Oily side chains and charges lie close together at this site on a Tim44-like domain-containing protein from Reticulomyxa filosa. Helices offer methionines and a phenylalanine, while strands mix isoleucines and a tyrosine with polar residues. A binder has to cover the nonpolar surface without leaving polar groups buried and unpartnered.

Target sequence: MQTEQSRAMDTLREVVDDFWTEDFLPEFQERIWPIICSAYLKDDIDYLSKICVGDALMFCRTMIDQRKQTNRQLSHQILWYDAVELVDTKLSKDRRPQLIVTASVHTVDCVYDRTTKEIVEGSESLIANNMFYLILEPNVDENYLKNTGHPWQIRTLQTSKQKQLV

Starting design, an 83-residue minibinder: SMEEKEEALKERIVMLIVALNTGTTTKKGAEEEVKIIEEMTGEVNKEALEKFKKSVEEIKDLGPKEYFEKLIVALIYNLIKLY

Backbone model:
């Protein structure tokens, strides 16, 4: 009897030639995730709009709009990445194969006024542990690959900032 | 339709997560939004509703900062994960 996880993996391999988890995780963790994380911190809506769809795009747009309306800018400073974990593989309701990924990143917990560059929240000595929850779907369309350089489209992106440690 | 209800629920969850992340709500405001999300969830997935209610009960007495942090996790793992 085939599990949903096994069916999702079979479907994923039909779309992405020669897909293996042991190849995916290093490539995503070392190259793709840092680009996504930096784009998120920098409010890079142009890039985020290329790779995010559905709930991920709505979340990113709303967060960026809120920061723009309040004249806020997050610190771009990433201190270290924790390991990216593949939590699950599944099929969506309309049978799209999905990778469910969690990643934590430690950043400087500081928010600036965009104009004055003065600190309005946190401090440059505070560290936040940011948990990200991602649902990835493969997109192997030639134009998508040309525009983004990788086959991973983000259907869901959510983040939670954990208690600050001094 | 069921699809319309699910889409409306997803939008409301995302908007609450944004408010929790940006501090543009209060604990009381978030609790009011949670009640609405519970009602909407009950229309689409009763099992998810019960899990979410348990998570909310566990955090209800926390101060605002810790409440916000744990509520985001509860929303992600009980409700967003379904989709």
């Amino acid at each position: 009897m085939q599990t949903e996880q096994s069916r999702a993996m079979d479907t994923l391999r039909e779309v992405v030639d020669d897909f293996w988890t042991e190849d995916f995780l290093p490539e995503f963790q070392e190259r793709i995730w840092p680009i996504i994380c930096s784009a998120y911190l920098k409010d890079d809506i142009d890039y985020l709009s290329k790779i995010c769809v559905g709930d991920a795009l709505m979340f990113c747009r709303t967060m960026i709009d809120q920061r723009k309306q309040t004249n806020r800018q997050l610190s771009h400073q990433i201190l270290w990445y924790d390991a990216v974990e593949l939590v699950d593989t599944k099929l969506s309701k309309d049978r799209r194969p999905q990778l469910i990924v969690t990643a934590s990143v430690h950043t400087v917990d500081c928010v600036y006024d965009r104009t004055t560059k003065e600190i309005v929240e946190g401090s440059e000595s505070l560290i936040a542990n940011n948990m990200f929850y991602l649902i990835l779907e493969p997109n192997v369309d030639e134009n998508y690959l040309k525009n983004t350089g990788h086959p991973w489209q983000i259907r869901t992106l959510q983040t939670s900032k954990q208690k600050q440690l001094v | 339709s069921m699809e319309e209800k699910e889409e409306a629920l997803k939008e409301r969850i995302v908007m609450l997560i944004v408010a929790l992340n940006t501090g543009t709500t209060t604990k009381k405001g978030a609790e009011e939004e949670v009640k609405i999300i519970e009602e909407m969830t009950g229309e689409v997935n009763k099992e998810a509703l019960e899990k979410f209610k348990k998570s909310v009960e566990e955090i209800k007495d926390l101060g605002p900062k810790e409440y916000f942090e744990k509520l985001i996790v509860a929303l992600i793992y009980n409700l967003i994960k379904l989709y």

All structures and binding changes here come from a computer's assessment of predicted interfaces, not from measurement. The binder meets the target mainly through helices 1 and 4. Every mutation is in the binder, and each design is built from and compared with the working design, the best so far.

Q: Binder Lys65, in helix 4, has no steady target contact, and Glu69 only grazes target residues Ser160 to Lys163. Do p.Lys65Glu and p.Glu69Gln together improve or worsen binding?

A: They improve predicted binding, and both enter the working design. Glu65 forms a salt bridge with target Lys163, and Gln69 rests against target Gln162. Either could help, since they arrive together.

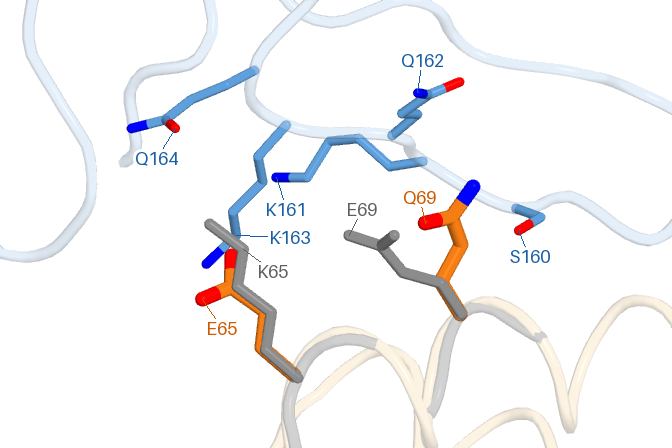
Mutations p.Lys65Glu and p.Glu69Gln near target Gln162 and Lys163, with old side chains gray, new ones orange and target residues blue. Each close-up shows one of several predicted models, with close polar atoms joined by dashes; the text follows the consensus of the predictions, so the two can differ.

Q: Binder Val14, in helix 1, lies against target Met58 and Phe59, while loop residue Tyr83 brushes target Lys90. What is your call on p.Val14Glu with p.Tyr83Arg: keep, cut or indifferent?

A: Cut; predicted binding worsens sharply, and the binder cannot be placed reliably. Burying a carboxylate against nonpolar side chains is a likely cost, though Arg83 may contribute.

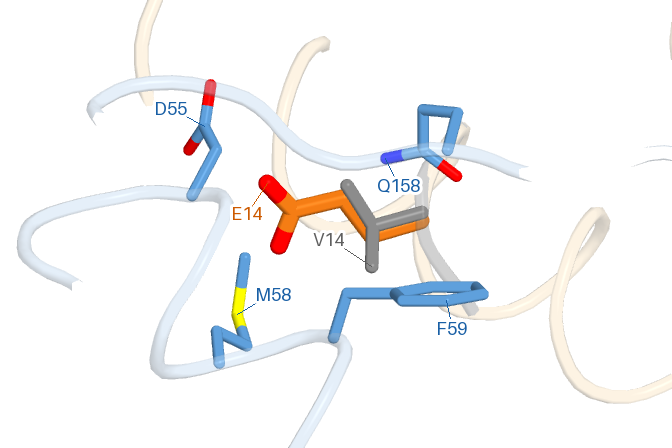
An overlay of p.Val14Glu near target Met58 and Phe59.

Q: Binder Lys10, in helix 1, grazes target Asp55, and Tyr77, in helix 4, grazes target Thr102 and Met131. Could p.Lys10His with p.Tyr77Ser weaken the interaction?

A: Yes, it is predicted to. His10 still only skims Asp55, and Ser77 makes no lasting contact. Losing a positive charge near the aspartate or losing the aromatic ring could be responsible.

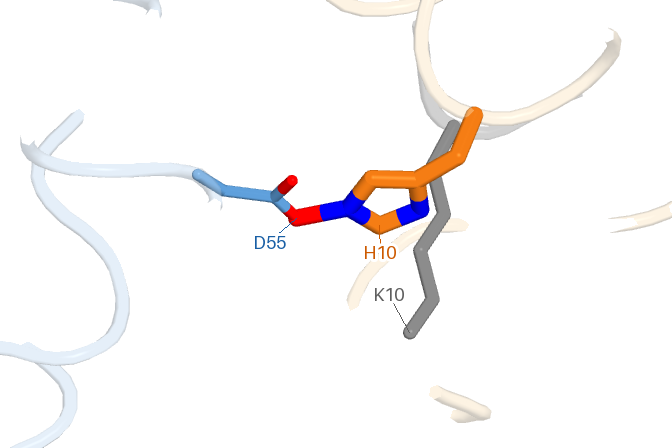
Mutation p.Lys10His beside target Asp55.

Q: Binder Glu6, early in helix 1, forms a salt bridge with target Lys93. Can you tell whether p.Glu6Ile improves or worsens binding?

A: It worsens predicted binding and leaves the pose uncertain. Isoleucine cannot pair with lysine's charge, which suggests that this bridge helps locate the helix.

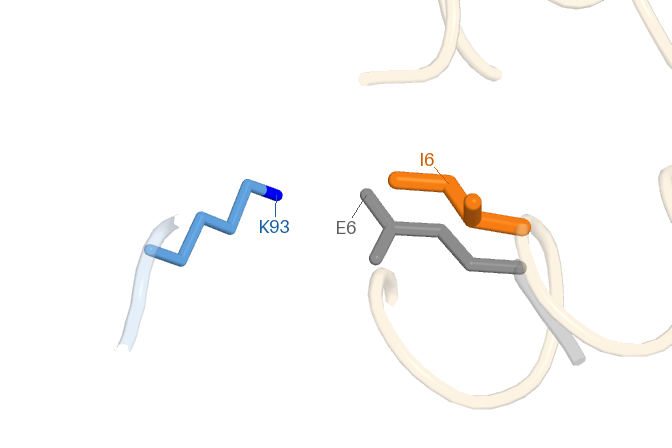
Mutation p.Glu6Ile beside target Lys93.

Q: Binder Glu65 pairs with target Lys163, and Tyr77 lightly touches target Thr102 and Met131. Keep, cut or indifferent on p.Glu65Gln with p.Tyr77Phe?

A: Indifferent; computed binding is about flat, so the working design stands. Gln65 loses the salt bridge, while Phe77 settles against target Met131 and Tyr133. A loss and a gain may cancel, or neither may matter much.

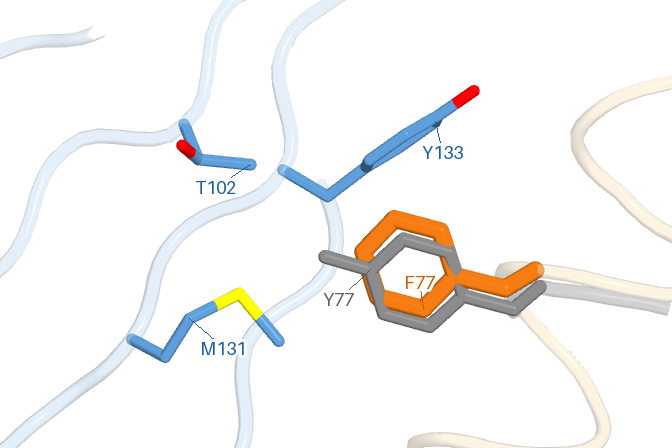
Mutation p.Tyr77Phe near target Thr102, Met131 and Tyr133.

Q: Binder Glu11, in helix 1, leans on target Met58, and Tyr77 remains at the fringe of target Thr102 and Met131. Could p.Glu11Arg with p.Tyr77Asp weaken the interaction?

A: Yes, the model weakens it greatly and finds no dependable pose. One mutation reverses a charge and the other replaces a ring with a short acid near nonpolar surface. Their effects cannot be separated.

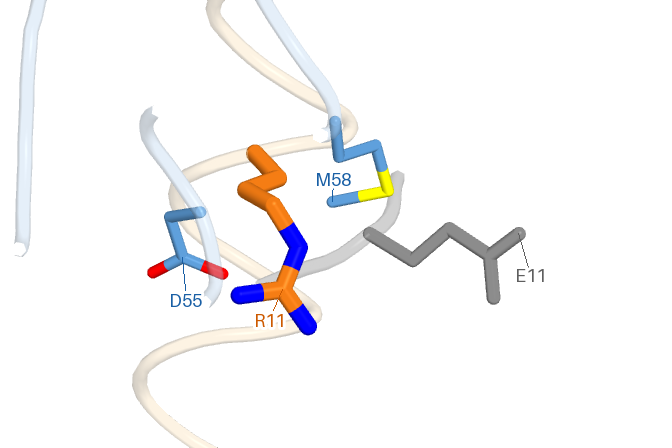
An overlay of p.Glu11Arg near target Asp55 and Met58.

Q: Binder Ala74 sits in helix 4 with no steady target contact. Does p.Ala74Pro improve or worsen binding?

A: It improves predicted binding greatly and joins the working design. Pro74 makes no steady contact either, but binder Val14 now reaches target Asp55, Leu79 reaches target Gln158, and Ile80 reaches target Ile100. Proline removes a backbone hydrogen-bond donor and often bends a helix. That is usually a hazard, but here it may reseat the end of helix 4 against the strands.

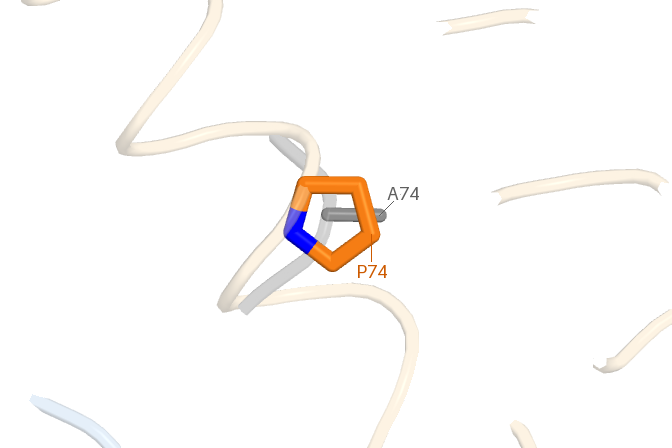
Mutation p.Ala74Pro, with no target residue close enough to draw.

Q: Binder Ile80, in helix 4, nestles against target Ile100 and Ile135. What is your call on p.Ile80Gln?

A: Cut; predicted binding falls steeply, with no trustworthy placement. A polar amide probably fits poorly against two isoleucines, whose side chains offer it no hydrogen bonds.

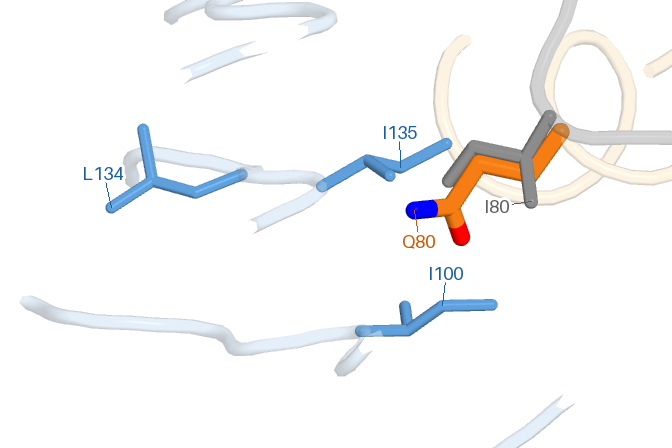
An overlay of p.Ile80Gln near target Ile100 and Ile135.

Q: In helix 4, binder Val73 grazes target Tyr133 and Ser160, and Leu79 rests on target Gln158. Could p.Val73Phe with p.Leu79Asn weaken the interaction?

A: Yes, it is expected to weaken it greatly. Phe73 packs against Tyr133 and binder Tyr83 gains a hydrogen bond to target Thr156, but Asn79 only skims target Asp55, Thr156 and Gln158. Lost leucine packing may outweigh the gains, or the larger ring may crowd its neighbours.

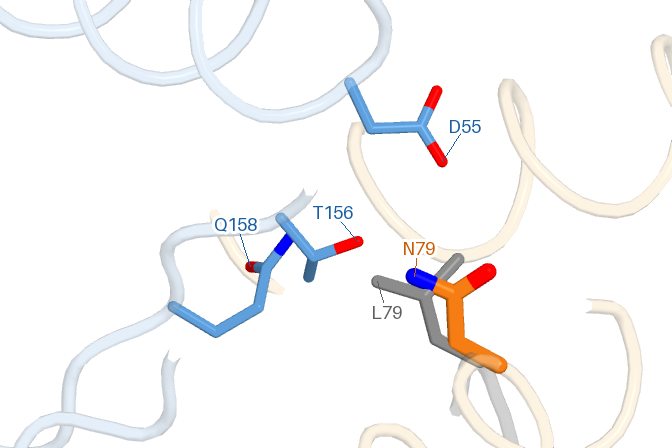
Mutation p.Leu79Asn near target Asp55, Thr156 and Gln158.

Q: Binder Glu11 touches target Met58. Binder Tyr83 now hydrogen-bonds to target Asp55, lies against Asp55, Ile135, Arg155 and Thr156, and bonds through its backbone to target Lys90. Do p.Glu11Lys and p.Tyr83Gln improve or worsen binding?

A: They worsen it in the model. Lys11 still touches Met58. Gln83 keeps the Asp55 bond and Ile135 contact and makes a backbone-to-backbone bond with target Lys93, but loses the other contacts. Binder Val14 also leaves Asp55. Losing the broad ring may be the cost, though the charge reversal at 11 could matter too.

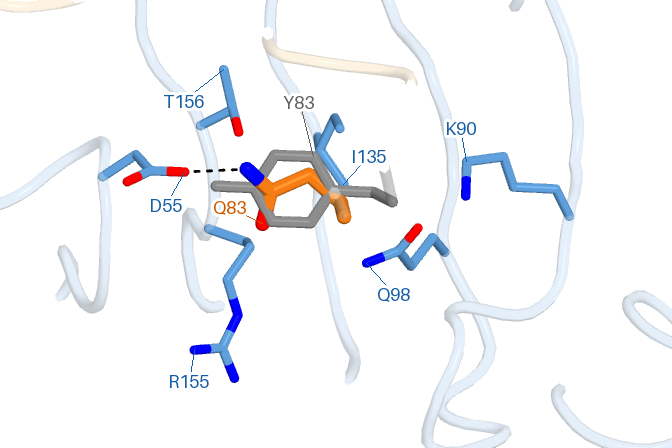
Mutation p.Tyr83Gln among target Asp55, Lys90, Ile135, Arg155 and Thr156.

Q: Binder Asn21, in helix 1, touches target Met63 and hydrogen-bonds to the backbone of target Thr159. Keep, cut or indifferent on p.Asn21Tyr?

A: Cut; computed binding is far worse, and the binder's position becomes uncertain. Tyrosine is probably too long to fit here while preserving the bond to that backbone.

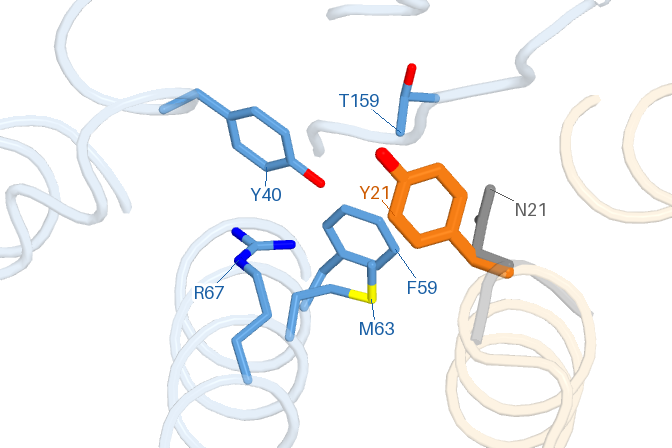
An overlay of p.Asn21Tyr near target Phe59, Met63 and Thr159.

Q: Binder Asn21 still links target Met63 and the Thr159 backbone. Could p.Asn21His weaken the interaction?

A: Unlikely; it is predicted to strengthen it, and His21 is carried forward. Histidine keeps the backbone bond and packs against target Phe59, Met63 and Thr159. Elsewhere, binder Ile80 gains contact with target Tyr133, and Tyr83 bonds to target Thr156. The compact ring seems to add packing while keeping a polar nitrogen about where asparagine holds one, which tyrosine cannot do.

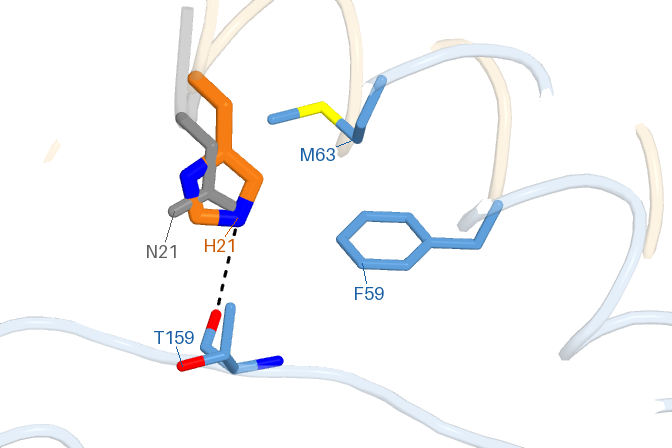
Mutation p.Asn21His near target Phe59, Met63 and Thr159.

Q: Binder Ile80 now sits against target Tyr133 and Ile135. Can you tell whether p.Ile80Leu improves or worsens binding?

A: It worsens predicted binding greatly. The binder shifts, Leu80 has no steady contact, and binder Tyr83 loses its bonds to target Lys90 and Thr156. Leucine is as oily as isoleucine but branches farther from the backbone. Taken with the glutamine result, this suggests that shape matters here as well as nonpolar character.

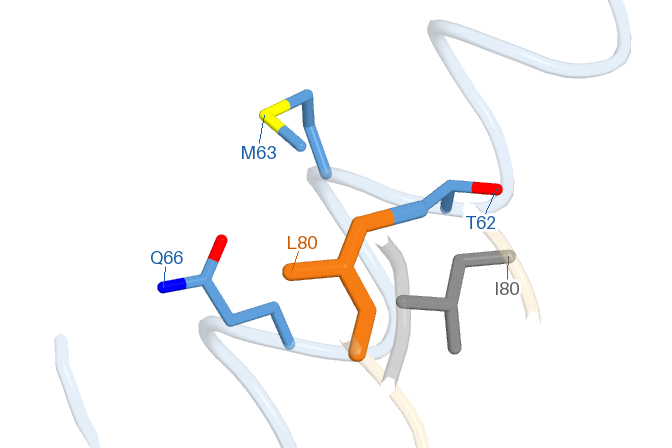
An overlay of p.Ile80Leu with target Thr62, Met63 and Gln66.

Q: Binder Lys46, in helix 3, makes no sustained contact with the target. What is your call on p.Lys46Glu?

A: Cut; modelled binding is much worse. Glu46 also stays off the target, while binder Tyr83 loses its backbone bond to target Lys90. The contacts do not explain so large an effect.

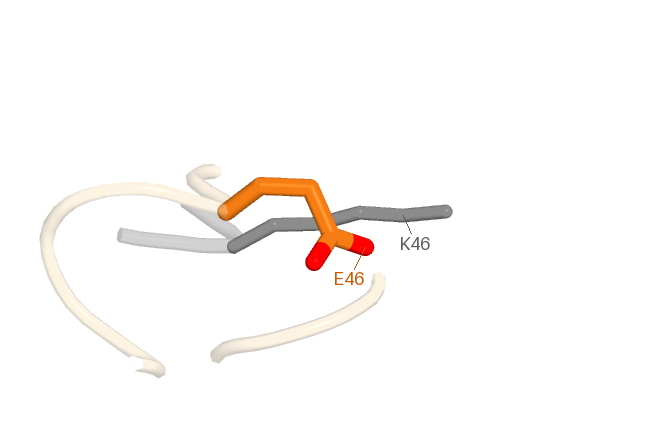
Mutation p.Lys46Glu, with no target residue within drawing range.

Q: Binder Val18, in helix 1, fits against target Phe59, Thr62 and Met63. Could p.Val18Pro weaken the interaction?

A: Yes, the prediction is far weaker. The pose moves, and Pro18 retains only Phe59. Binder Glu6 loses its bridge to target Lys93, and Glu11 and Val14 leave target Met58. A new backbone bond from Val14 to target Gln158, and contacts from binder Ile76 to target Met131 and Thr159, do not compensate. Proline here probably distorts the helix in the middle of its binding face.

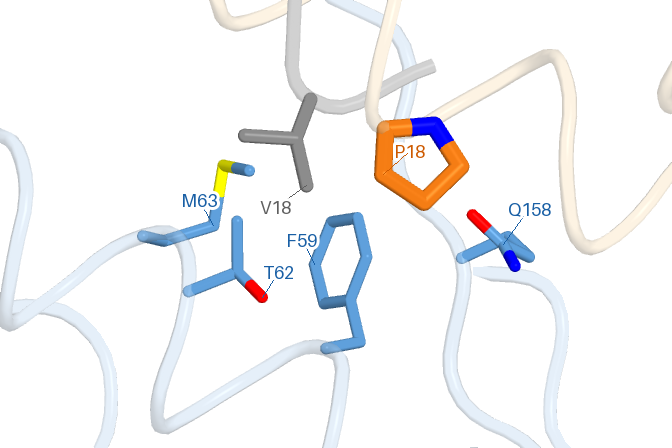
Mutation p.Val18Pro near target Phe59, Thr62, Met63 and Gln158.

Q: Binder Tyr77 now rests on target Tyr133, and Ile80 on target Tyr133 and Ile135. Do p.Tyr77Lys and p.Ile80Leu improve or worsen binding?

A: They worsen predicted binding severely, and no reliable pose emerges. Leu80 alone already causes a large predicted loss, so this design says little about Lys77.

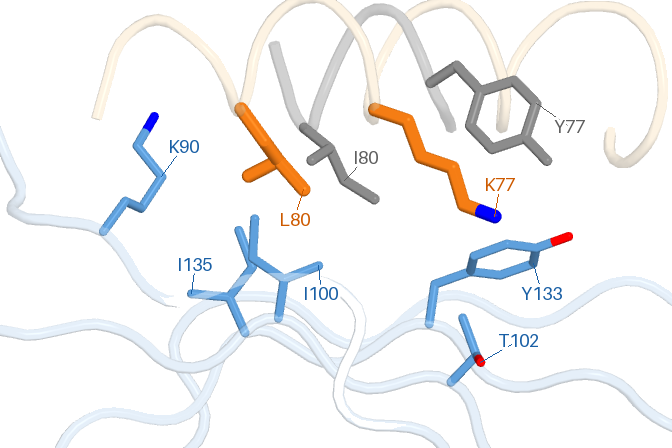
An overlay of p.Tyr77Lys and p.Ile80Leu near target Ile100, Tyr133 and Ile135.

Q: Binder Leu79 lies against target Gln158. Keep, cut or indifferent on p.Leu79Ala?

A: Cut; expected binding drops sharply. Ala79 has no steady contact, and binder Glu11, Val14 and His21 lose packing with target Met58, Asp55 and Thr159, respectively. New contacts from binder Lys10 to target Asp55, Ile80 to Thr156 and Lys81 to Lys90 do not make up for it. Leucine's bulk apparently helps seat both helices, which also fits the result for the design containing Asn79.

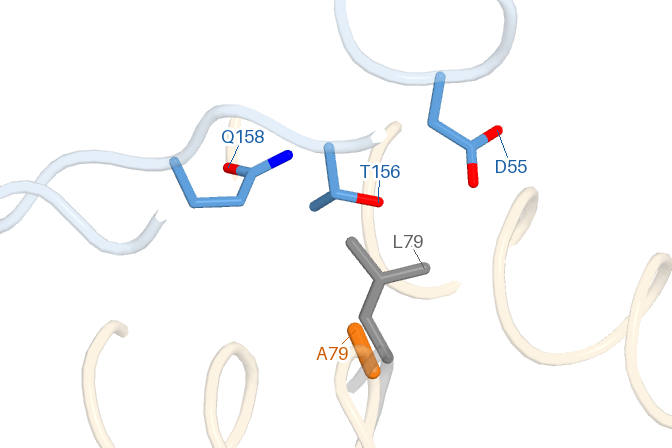
Mutation p.Leu79Ala near target Asp55, Thr156 and Gln158.

The best design overall carries p.Asn21His, p.Lys65Glu, p.Glu69Gln and p.Ala74Pro. Its interface is modelled with confidence, and its predicted binding is far better than the starting design's.

Final sequence: SMEEKEEALKERIVMLIVALHTGTTTKKGAEEEVKIIEEMTGEVNKEALEKFKKSVEEIKDLGPEEYFQKLIVPLIYNLIKLY

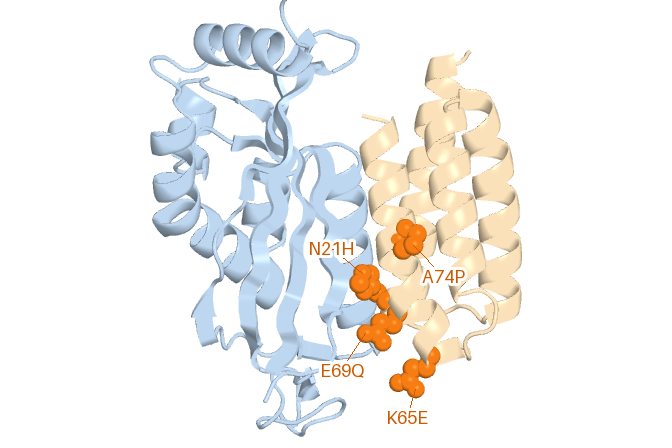
The final complex, with the target pale blue, the binder pale orange and side chains that differ from the start as orange spheres.

On helix 1, the predictions favor compact nonpolar side chains, binder Val14 and Val18, against the target patch of Met58, Phe59, Thr62 and Met63. Position 21 does best with histidine, which both packs and hydrogen-bonds to the target's Thr159 backbone. An acid at position 6 suits target Lys93, whereas the value of binder Glu65's bridge to target Lys163 is less certain.

Along the target's strands, they favor binder Leu79 against Gln158 and, specifically, isoleucine at 80 against Tyr133 and Ile135. Binder Ile76 also covers target Tyr133 and Gln158, but is never varied. Aromatic rings at 77 and 83 look useful, though that evidence comes only from paired mutations. Proline at 74 appears to help indirectly.

The predictions argue against tyrosine at 21, proline at 18, a shortened side chain at 79, and glutamine or leucine at 80. More tentatively, they disfavor a charge at 14 and a positive residue at 11. Lys46 is also best kept, even though it makes no steady contact with the target.